Designing a minibinder against a Marinicauda HIT family protein

The binder covered a surface of the Marinicauda HIT family protein made up of a hydrophobic patch, a neighbouring pair of histidines and a loop near the C-terminus. No binding was measured for this account, and every structure and outcome was computed.

Target sequence: MSLHGDYDDENVFAKMISGQIPAVTVHEDEHVLCVMDIFPQSPGHTLVIPKERARNLLELSDEAAQAAITRVKAIAKAVARGLDPDGVTVTQFNGAPAGQSIFHIHFHVIPRYTGQAIGEHGQSGQANTETLKAQAEKIKAAL

Starting binder, 63 residues: MDLFEHMAKFDPEAMKYLKTGEERYAWFGFMAELKKNNPDFEDMTDEEIRKELKEFVKEYQNR

Predicted structure:
């Protein structure tokens, strides 16, 4: 739970990267895997997951960090164009006290809509796969 | 039921204990490990899955 610790290769994001867990993929390249969040805070909530074995931003190499931020920017722009939100939140957590529960680095790209109630994510349940696929297609078309 | 179907069915119950999406991703990772280690995973009953959720929550909350 600390800011420091050993990397656990059996974490859920490592399994998504290796293909052991299915995901609704928005984009994938040498540096990142970008997937729809299945417990979204809002329609179009997207994860950018660096492939490097790093628990948090403090452990991520400069090269991977540079690759990651350009992809975060590209995804944020595609979310904005494809889903027409009123704003976009980008967050990344380092350590359990900061909100991190999966100790593999990932960025949240969260569209925001004026007048939509935003509660604790996951309070509305797991998103429907067809809905996630439809949102992913809009984001991909806007990349 | 495959992994995603089991997860979707039990997410409302999981939400009672695991409040954030981050926490529910941790449960998803546990379920993926259970699938990897159990050839009968897709045939697990609701009662068996509920037992696993209950144990996960107990261990997670006491970590």
């Amino acid at each position: 739970m600390s800011l420091h610790g050993d990397y656990d290769d059996e974490n859920v994001f490592a399994k998504m990267i290796s293909g052991q867990i299915p995901a609704v993929t928005v984009h994938e390249d040498e540096h990142v895997l970008c997937v729809m969040d299945i417990f979204p805070q809002s329609p179009g909530h997207t994860l950018v997951i660096p492939k490097e074995r790093a628990r948090n931003l403090l452990e991520l190499s400069d090269e991977a960090a540079q690759a990651a931020i350009t992809r975060v920017k590209a995804i944020a722009k595609a979310v904005a164009r494809g889903l027409d939100p009123d704003g976009v939140t980008v967050t990344q957590f380092n350590g359990a006290p900061a909100g991190q529960s999966i100790f593999h680095i990932h960025f949240h790209v969260i569209p925001r809509y004026t007048g939509q109630a935003i509660g604790e994510h996951g309070q509305s349940g797991q998103a429907n796969t067809e809905t996630l696929k439809a949102q992913a297609e809009k984001i991909k078309a806007a990349l | 039921m495959d992994l995603f179907e089991h997860m979707a069915k039990f997410d409302p119950e999981a939400m009672k204990y695991l409040k954030t999406g981050e926490e529910r991703y941790a449960w998803f990772g546990f379920m993926a490990e259970l699938k990897k280690n159990n050839p009968d995973f897709e045939d697990m009953t609701d009662e068996e899955i509920r037992k696993e959720l209950k144990e996960f929550v107990k261990e997670y909350q006491n970590r």

In the starting model, the binder's second helix set Y25 and F28 into the patch around target V12, M16 and I38. Binder E22 hydrogen-bonded to target H106 and H108, while E33 and K36 formed salt bridges with target K15 and E10, respectively. The first helix lay along the target loop carrying G125 and Q126. A script chose the mutations, all in the binder, and each candidate was made from and compared with the best design so far, the parent sequence.

Candidate 1. The binder was altered by F4→I, F28→M, E33→R and Y60→I, and its predicted grip loosened greatly. No reliable pose emerged, so only the parent's contacts offered clues. F28 had sat in the hydrophobic patch and E33 had paired with target K15, which arginine might repel. F4 had rested on target T129, and Y60 had been marginal.

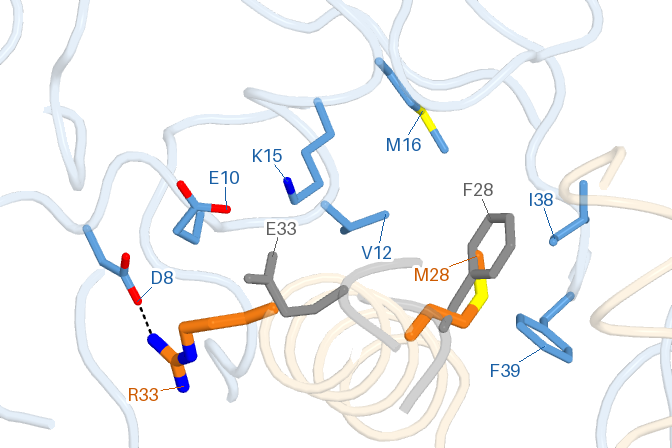
F28→M and E33→R near target E10, V12, K15 and M16, with old side chains gray, new ones orange and target residues blue. Dashes in these pictures mark polar contacts in a single prediction; a bond that most other predictions lack is treated as absent in the text.

Candidate 2. The variant with F4→Y, A8→E, Y25→D and A26→P was predicted to bind far worse, and could not be placed with confidence. Y25 had nestled among target V12, F13, M16, I38, F39, L47 and I102. Aspartate would put a charge in that greasy pocket, and proline could disrupt the second helix, although neither was tested alone.

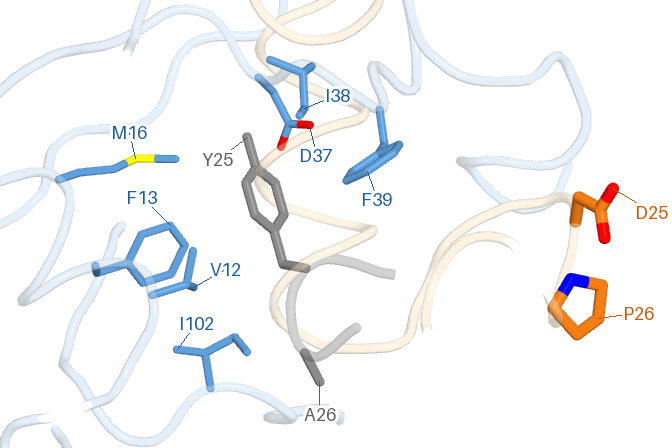
Y25→D and A26→P, overlaid on the parent's pose, with target F13, D37, I38 and I102.

Candidate 3. Modelling A8→K with M15→R suggested better binding, and this became the parent sequence. K8 kept alanine's backbone hydrogen bond to target Q126, added packing and a bond to that residue's backbone, and reached target N128. R15 lay against only target G125, whereas methionine had also covered Q123 and S124. The contacts pointed to lysine's reach and polar tip as the likelier benefit.

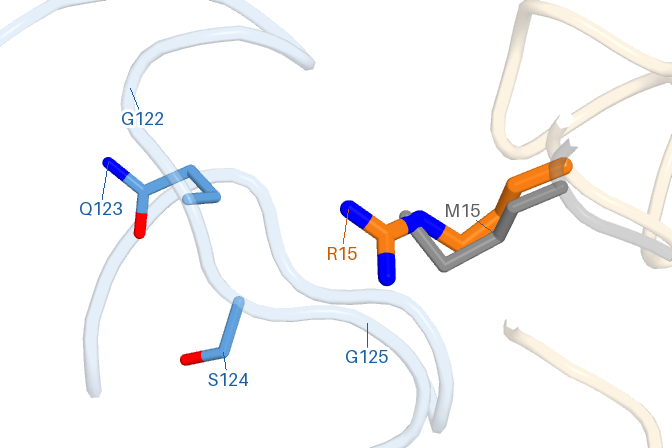
M15→R beside target G122, Q123, S124 and G125.

Candidate 4. The E23→N, R24→F variant was expected to bind much less tightly than the parent sequence, and had no dependable pose. E23 had only brushed target S101, while R24 had leaned on target F39. Phenylalanine might have seemed a natural partner for that ring, and the contacts did not explain the size of the loss.

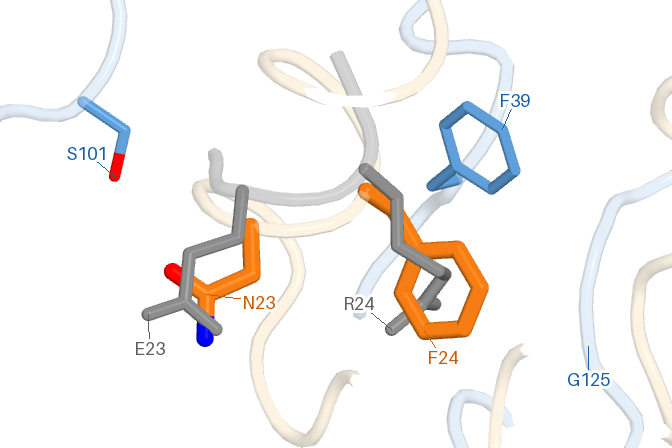
E23→N and R24→F with target F39, S101 and G125.

Candidate 5. Introducing E23→D and K36→M sharply weakened the predicted grip and left the pose uncertain. Methionine could not reproduce the salt bridge from K36 to target E10. Aspartate kept the charge at position 23, in the second helix, but generally suits helices less well than glutamate. Either could have contributed.

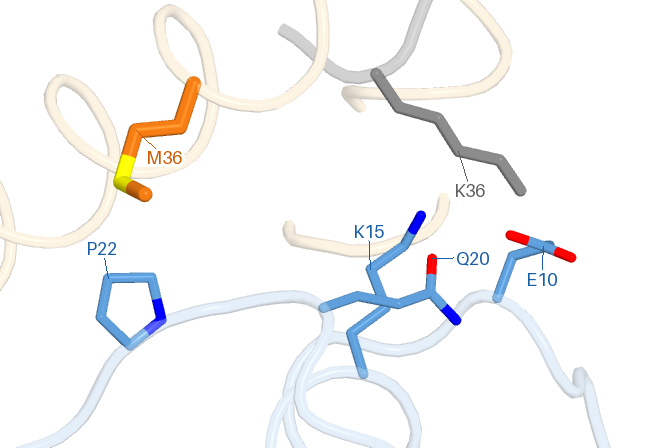
K36→M, overlaid on the parent's pose, near target E10 and K15.

Candidate 6. The combination of R15→K, A26→L, F28→L and G29→L bound far worse in the prediction, with no convincing placement. R15 had rested on target G125 and F28 in the patch. A26 had grazed target S101 and I102, and G29 target V12 and K15. The leucines redistributed bulk along the second helix, perhaps crowding the interface, but no single mutation could be blamed.

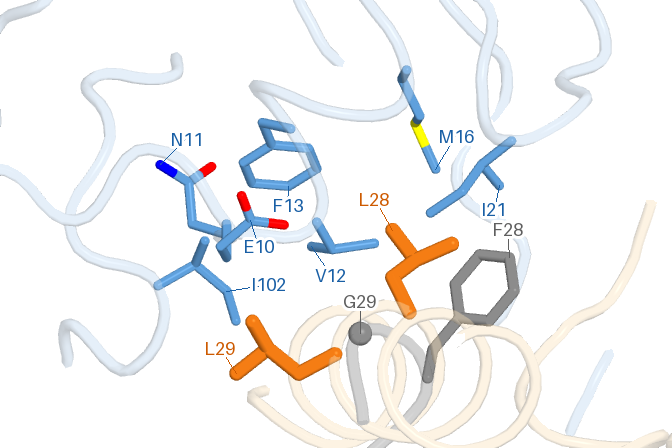
F28→L and G29→L, overlaid on the parent's pose, with target N11, V12, M16 and I21.

Candidate 7. The calculation for K19→N with R24→Q suggested poorer binding. Neither residue at loop position 19 held a steady contact, and Q24 lay on target F39 as arginine had. The contacts therefore gave no explanation, though both mutations removed a positive charge, and arginine can interact favorably with an aromatic face.

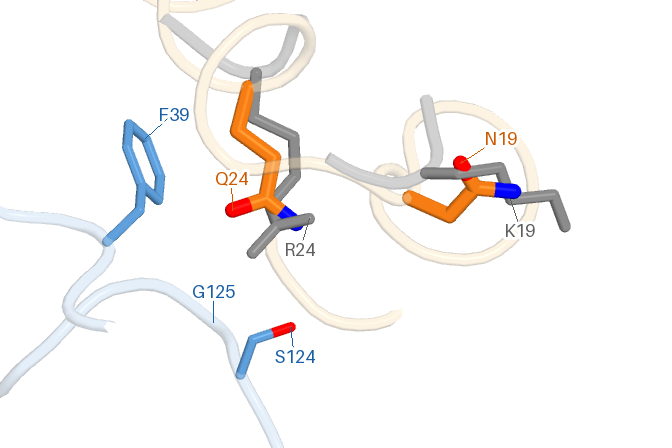
K19→N and R24→Q with target F39, S124 and G125.

Candidate 8. With K8→Y and E22→W, the binder was expected to hold far less tightly than its parent, and its position became unreliable. E22 had hydrogen-bonded to target H106, H108 and the S101 backbone, a polar network that bulky tryptophan would hardly reproduce. Tyrosine also removed the amine that K8 had offered the target loop at Q126 and N128.

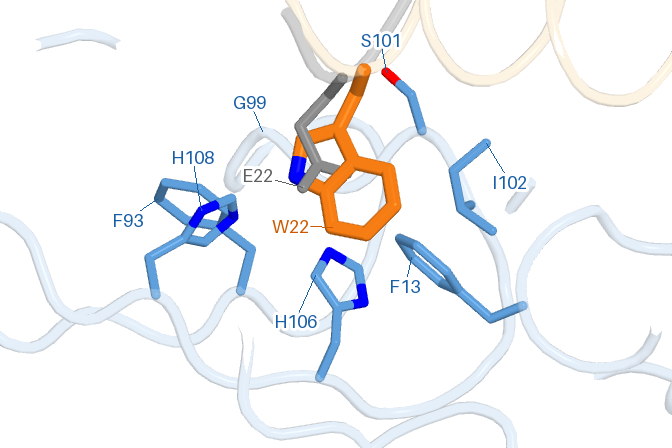
E22→W, overlaid on the parent's pose, among target S101, I102, H106 and H108.

Candidate 9. The binder received M7→Y and A26→W, and its computed grip slackened severely, with no trustworthy pose. M7 had lightly touched target F39 and Q126, and A26 target S101 and I102. There was little contact to lose, so the large rings may simply have lacked room.

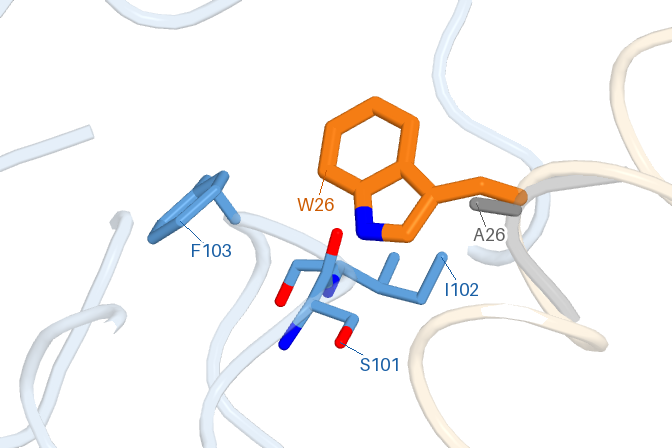
A26→W, overlaid on the parent's pose, beside target S101, I102 and F103.

Candidate 10. The F28→S, K36→A variant was predicted to bind much worse, and no clear binding mode was found. Small, polar serine would leave target V12, M16, I21 and I38 without the cover F28 had provided. Alanine would also forfeit the salt bridge to target E10.

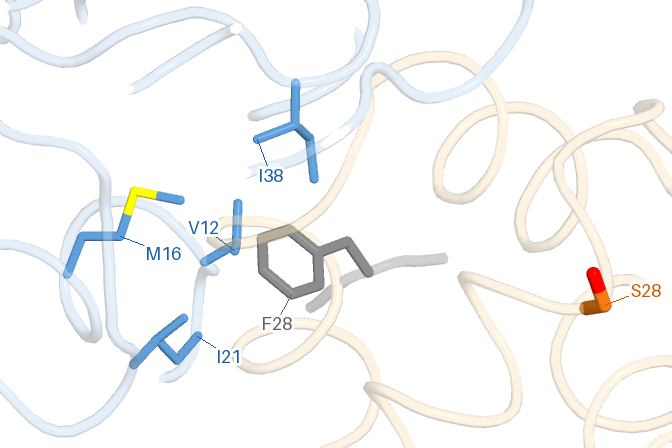
F28→S, overlaid on the parent's pose, facing target V12, M16, I21 and I38.

Candidate 11. Modelling K8→R with R15→N indicated poorer binding. R8 kept only a hydrogen bond to the target Q126 backbone, losing lysine's packing and its link to target N128. The shorter N15 just skimmed target S124 and G125. Binder F4 also lost a backbone bond to Q126, although E22 gained one to the target I102 backbone. A looser hold on the C-terminal loop was the likely cost.

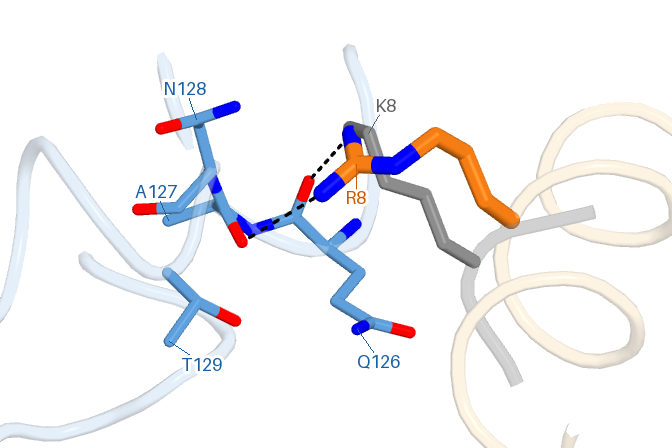
K8→R beside target Q126, A127, N128 and T129.

Candidate 12. The F4→T, R15→I variant was expected to bind far more weakly than the parent sequence, and its pose was unresolved. In this parent, F4 lay against target P22 and R15 against target G125. Both replacements were shorter and β-branched, which could have reduced their reach and unsettled the first helix.

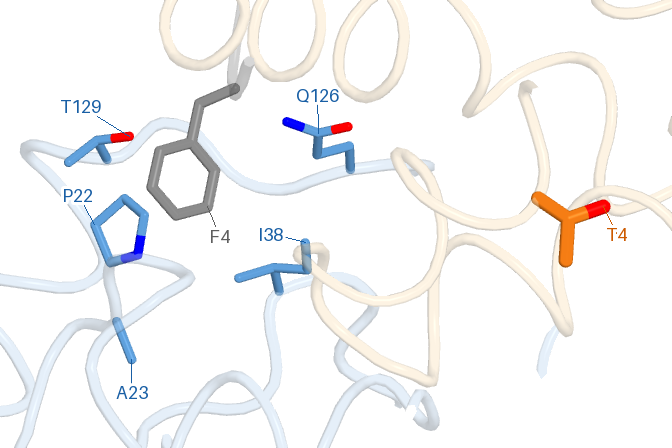
F4→T, overlaid on the parent's pose, near target P22, I38 and Q126.

Candidate 13. Changing G21→E and E33→L loosened the predicted grip. Glycine had made slight contact with target F39, whereas E21 brought a negative charge close to target D37. L33 escaped the like charge of target E10 but gave up the salt bridge to target K15. These costs apparently outweighed a new hydrogen bond from binder Y25 to target D37.

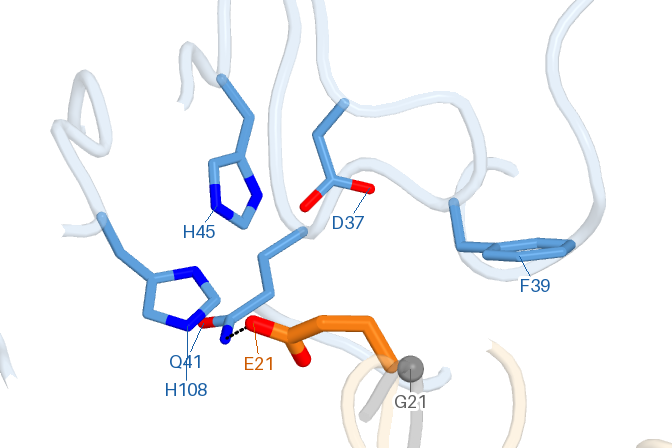
G21→E near target D37, F39 and H108.

Candidate 14. The variant carrying F4→Y, D11→S, R15→E and K19→N was computed to bind far worse, without a credible pose. D11 had lain against target G125 and Q126 and bonded to the latter's backbone, which serine might not reach. Position 15, beside the same loop, had its charge reversed. The individual effects could not be separated.

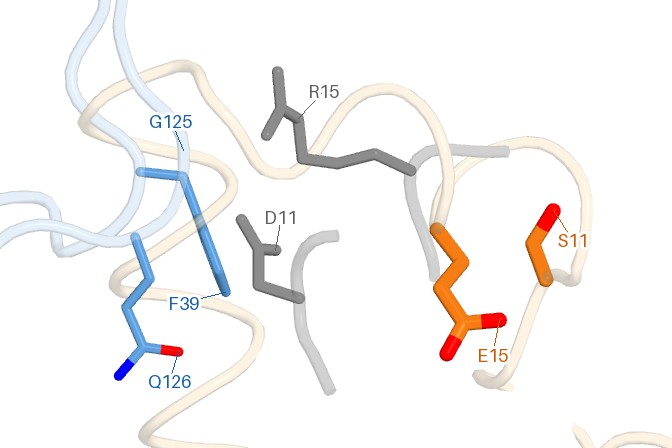
D11→S and R15→E, overlaid on the parent's pose, with target F39, G125 and Q126.

Candidate 15. The prediction for M7→L, F28→L, G29→N and E33→D suggested better binding, and all were carried forward. N29 turned a glancing contact into hydrogen bonds with target K15 and the E10 and V12 backbones, plus packing on N11, V12 and K15. L28 retained target V12 and I21 but released M16 and I38. L7 settled on target Q126, D33 preserved the K15 salt bridge, and binder Y25 bonded to target D37. Asparagine looked the likeliest contributor, offering polar groups that the leucine in candidate 6 lacked, but it was never isolated.

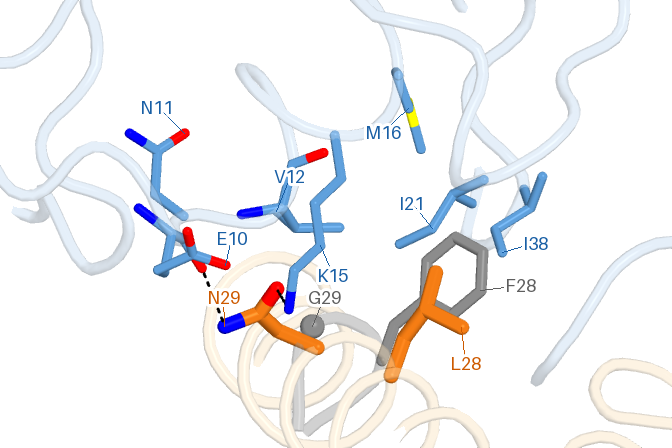
F28→L and G29→N with target E10, N11, V12, K15 and I21.

Candidate 16. The F4→Y, A26→L variant was expected to bind more tightly than the parent sequence, and was kept. Y4 still lay on target P22, traded packing on I21 for I38, and hydrogen-bonded to the P22 backbone, plausibly through its hydroxyl. It also made a backbone bond to target Q126. L26, like alanine, only grazed the target, while binder E22 gained packing on target I102. Both mutations had appeared in much poorer candidates, so those losses probably reflected their companions or the earlier background.

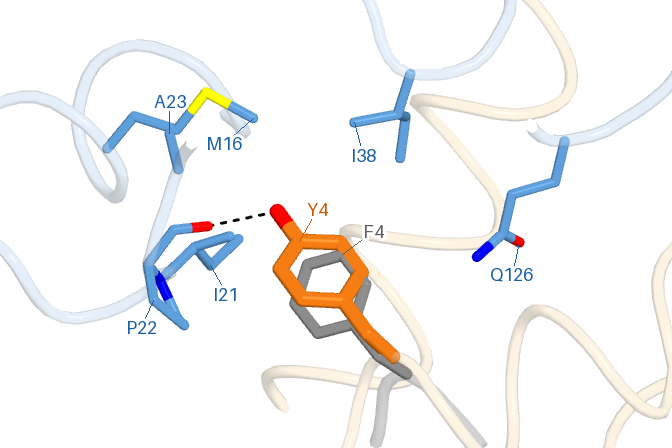
F4→Y with target I21, P22, I38 and Q126.

Candidate 16 was the best design overall, with a confidently modelled interface and far better predicted binding than the start. It combined F4→Y, M7→L, A8→K, M15→R, A26→L, F28→L, G29→N and E33→D.

Final binder: MDLYEHLKKFDPEARKYLKTGEERYLWLNFMADLKKNNPDFEDMTDEEIRKELKEFVKEYQNR

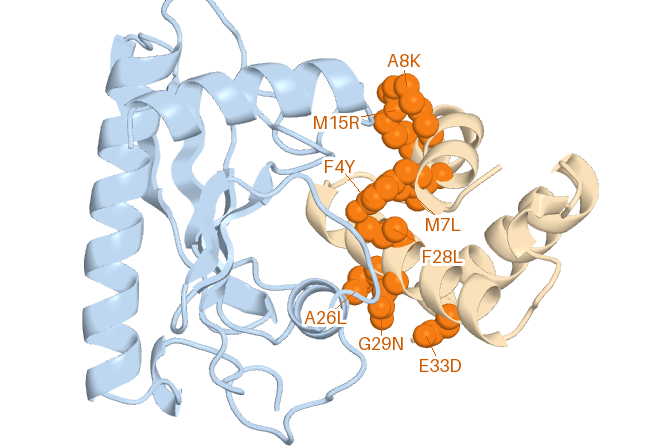
The whole final complex, with the target pale blue, the binder pale orange and side chains that differ from the start as orange spheres.

For this target, the predictions favored a hydrophobic centre with well-placed polar partners around it. On the binder's second helix, that meant tyrosine at 25 in the pocket, leucine or phenylalanine at 28 over target V12 and I21, and glutamate at 22 against the histidines. Asparagine at 29 and an acid at 33 suited the edge around target K15, and R24 covered target F39. On the first helix, they favored tyrosine at 4 beside target P22, with L7, K8, D11 and R15 along target G125 and Q126.

The predictions disfavored candidates with small polar residues at 25 or 28, tryptophan at 22 or 26, an acid at 21 near target D37, or no lysine at 36. Because mutations always came in groups, these preferences remained inferences about combinations.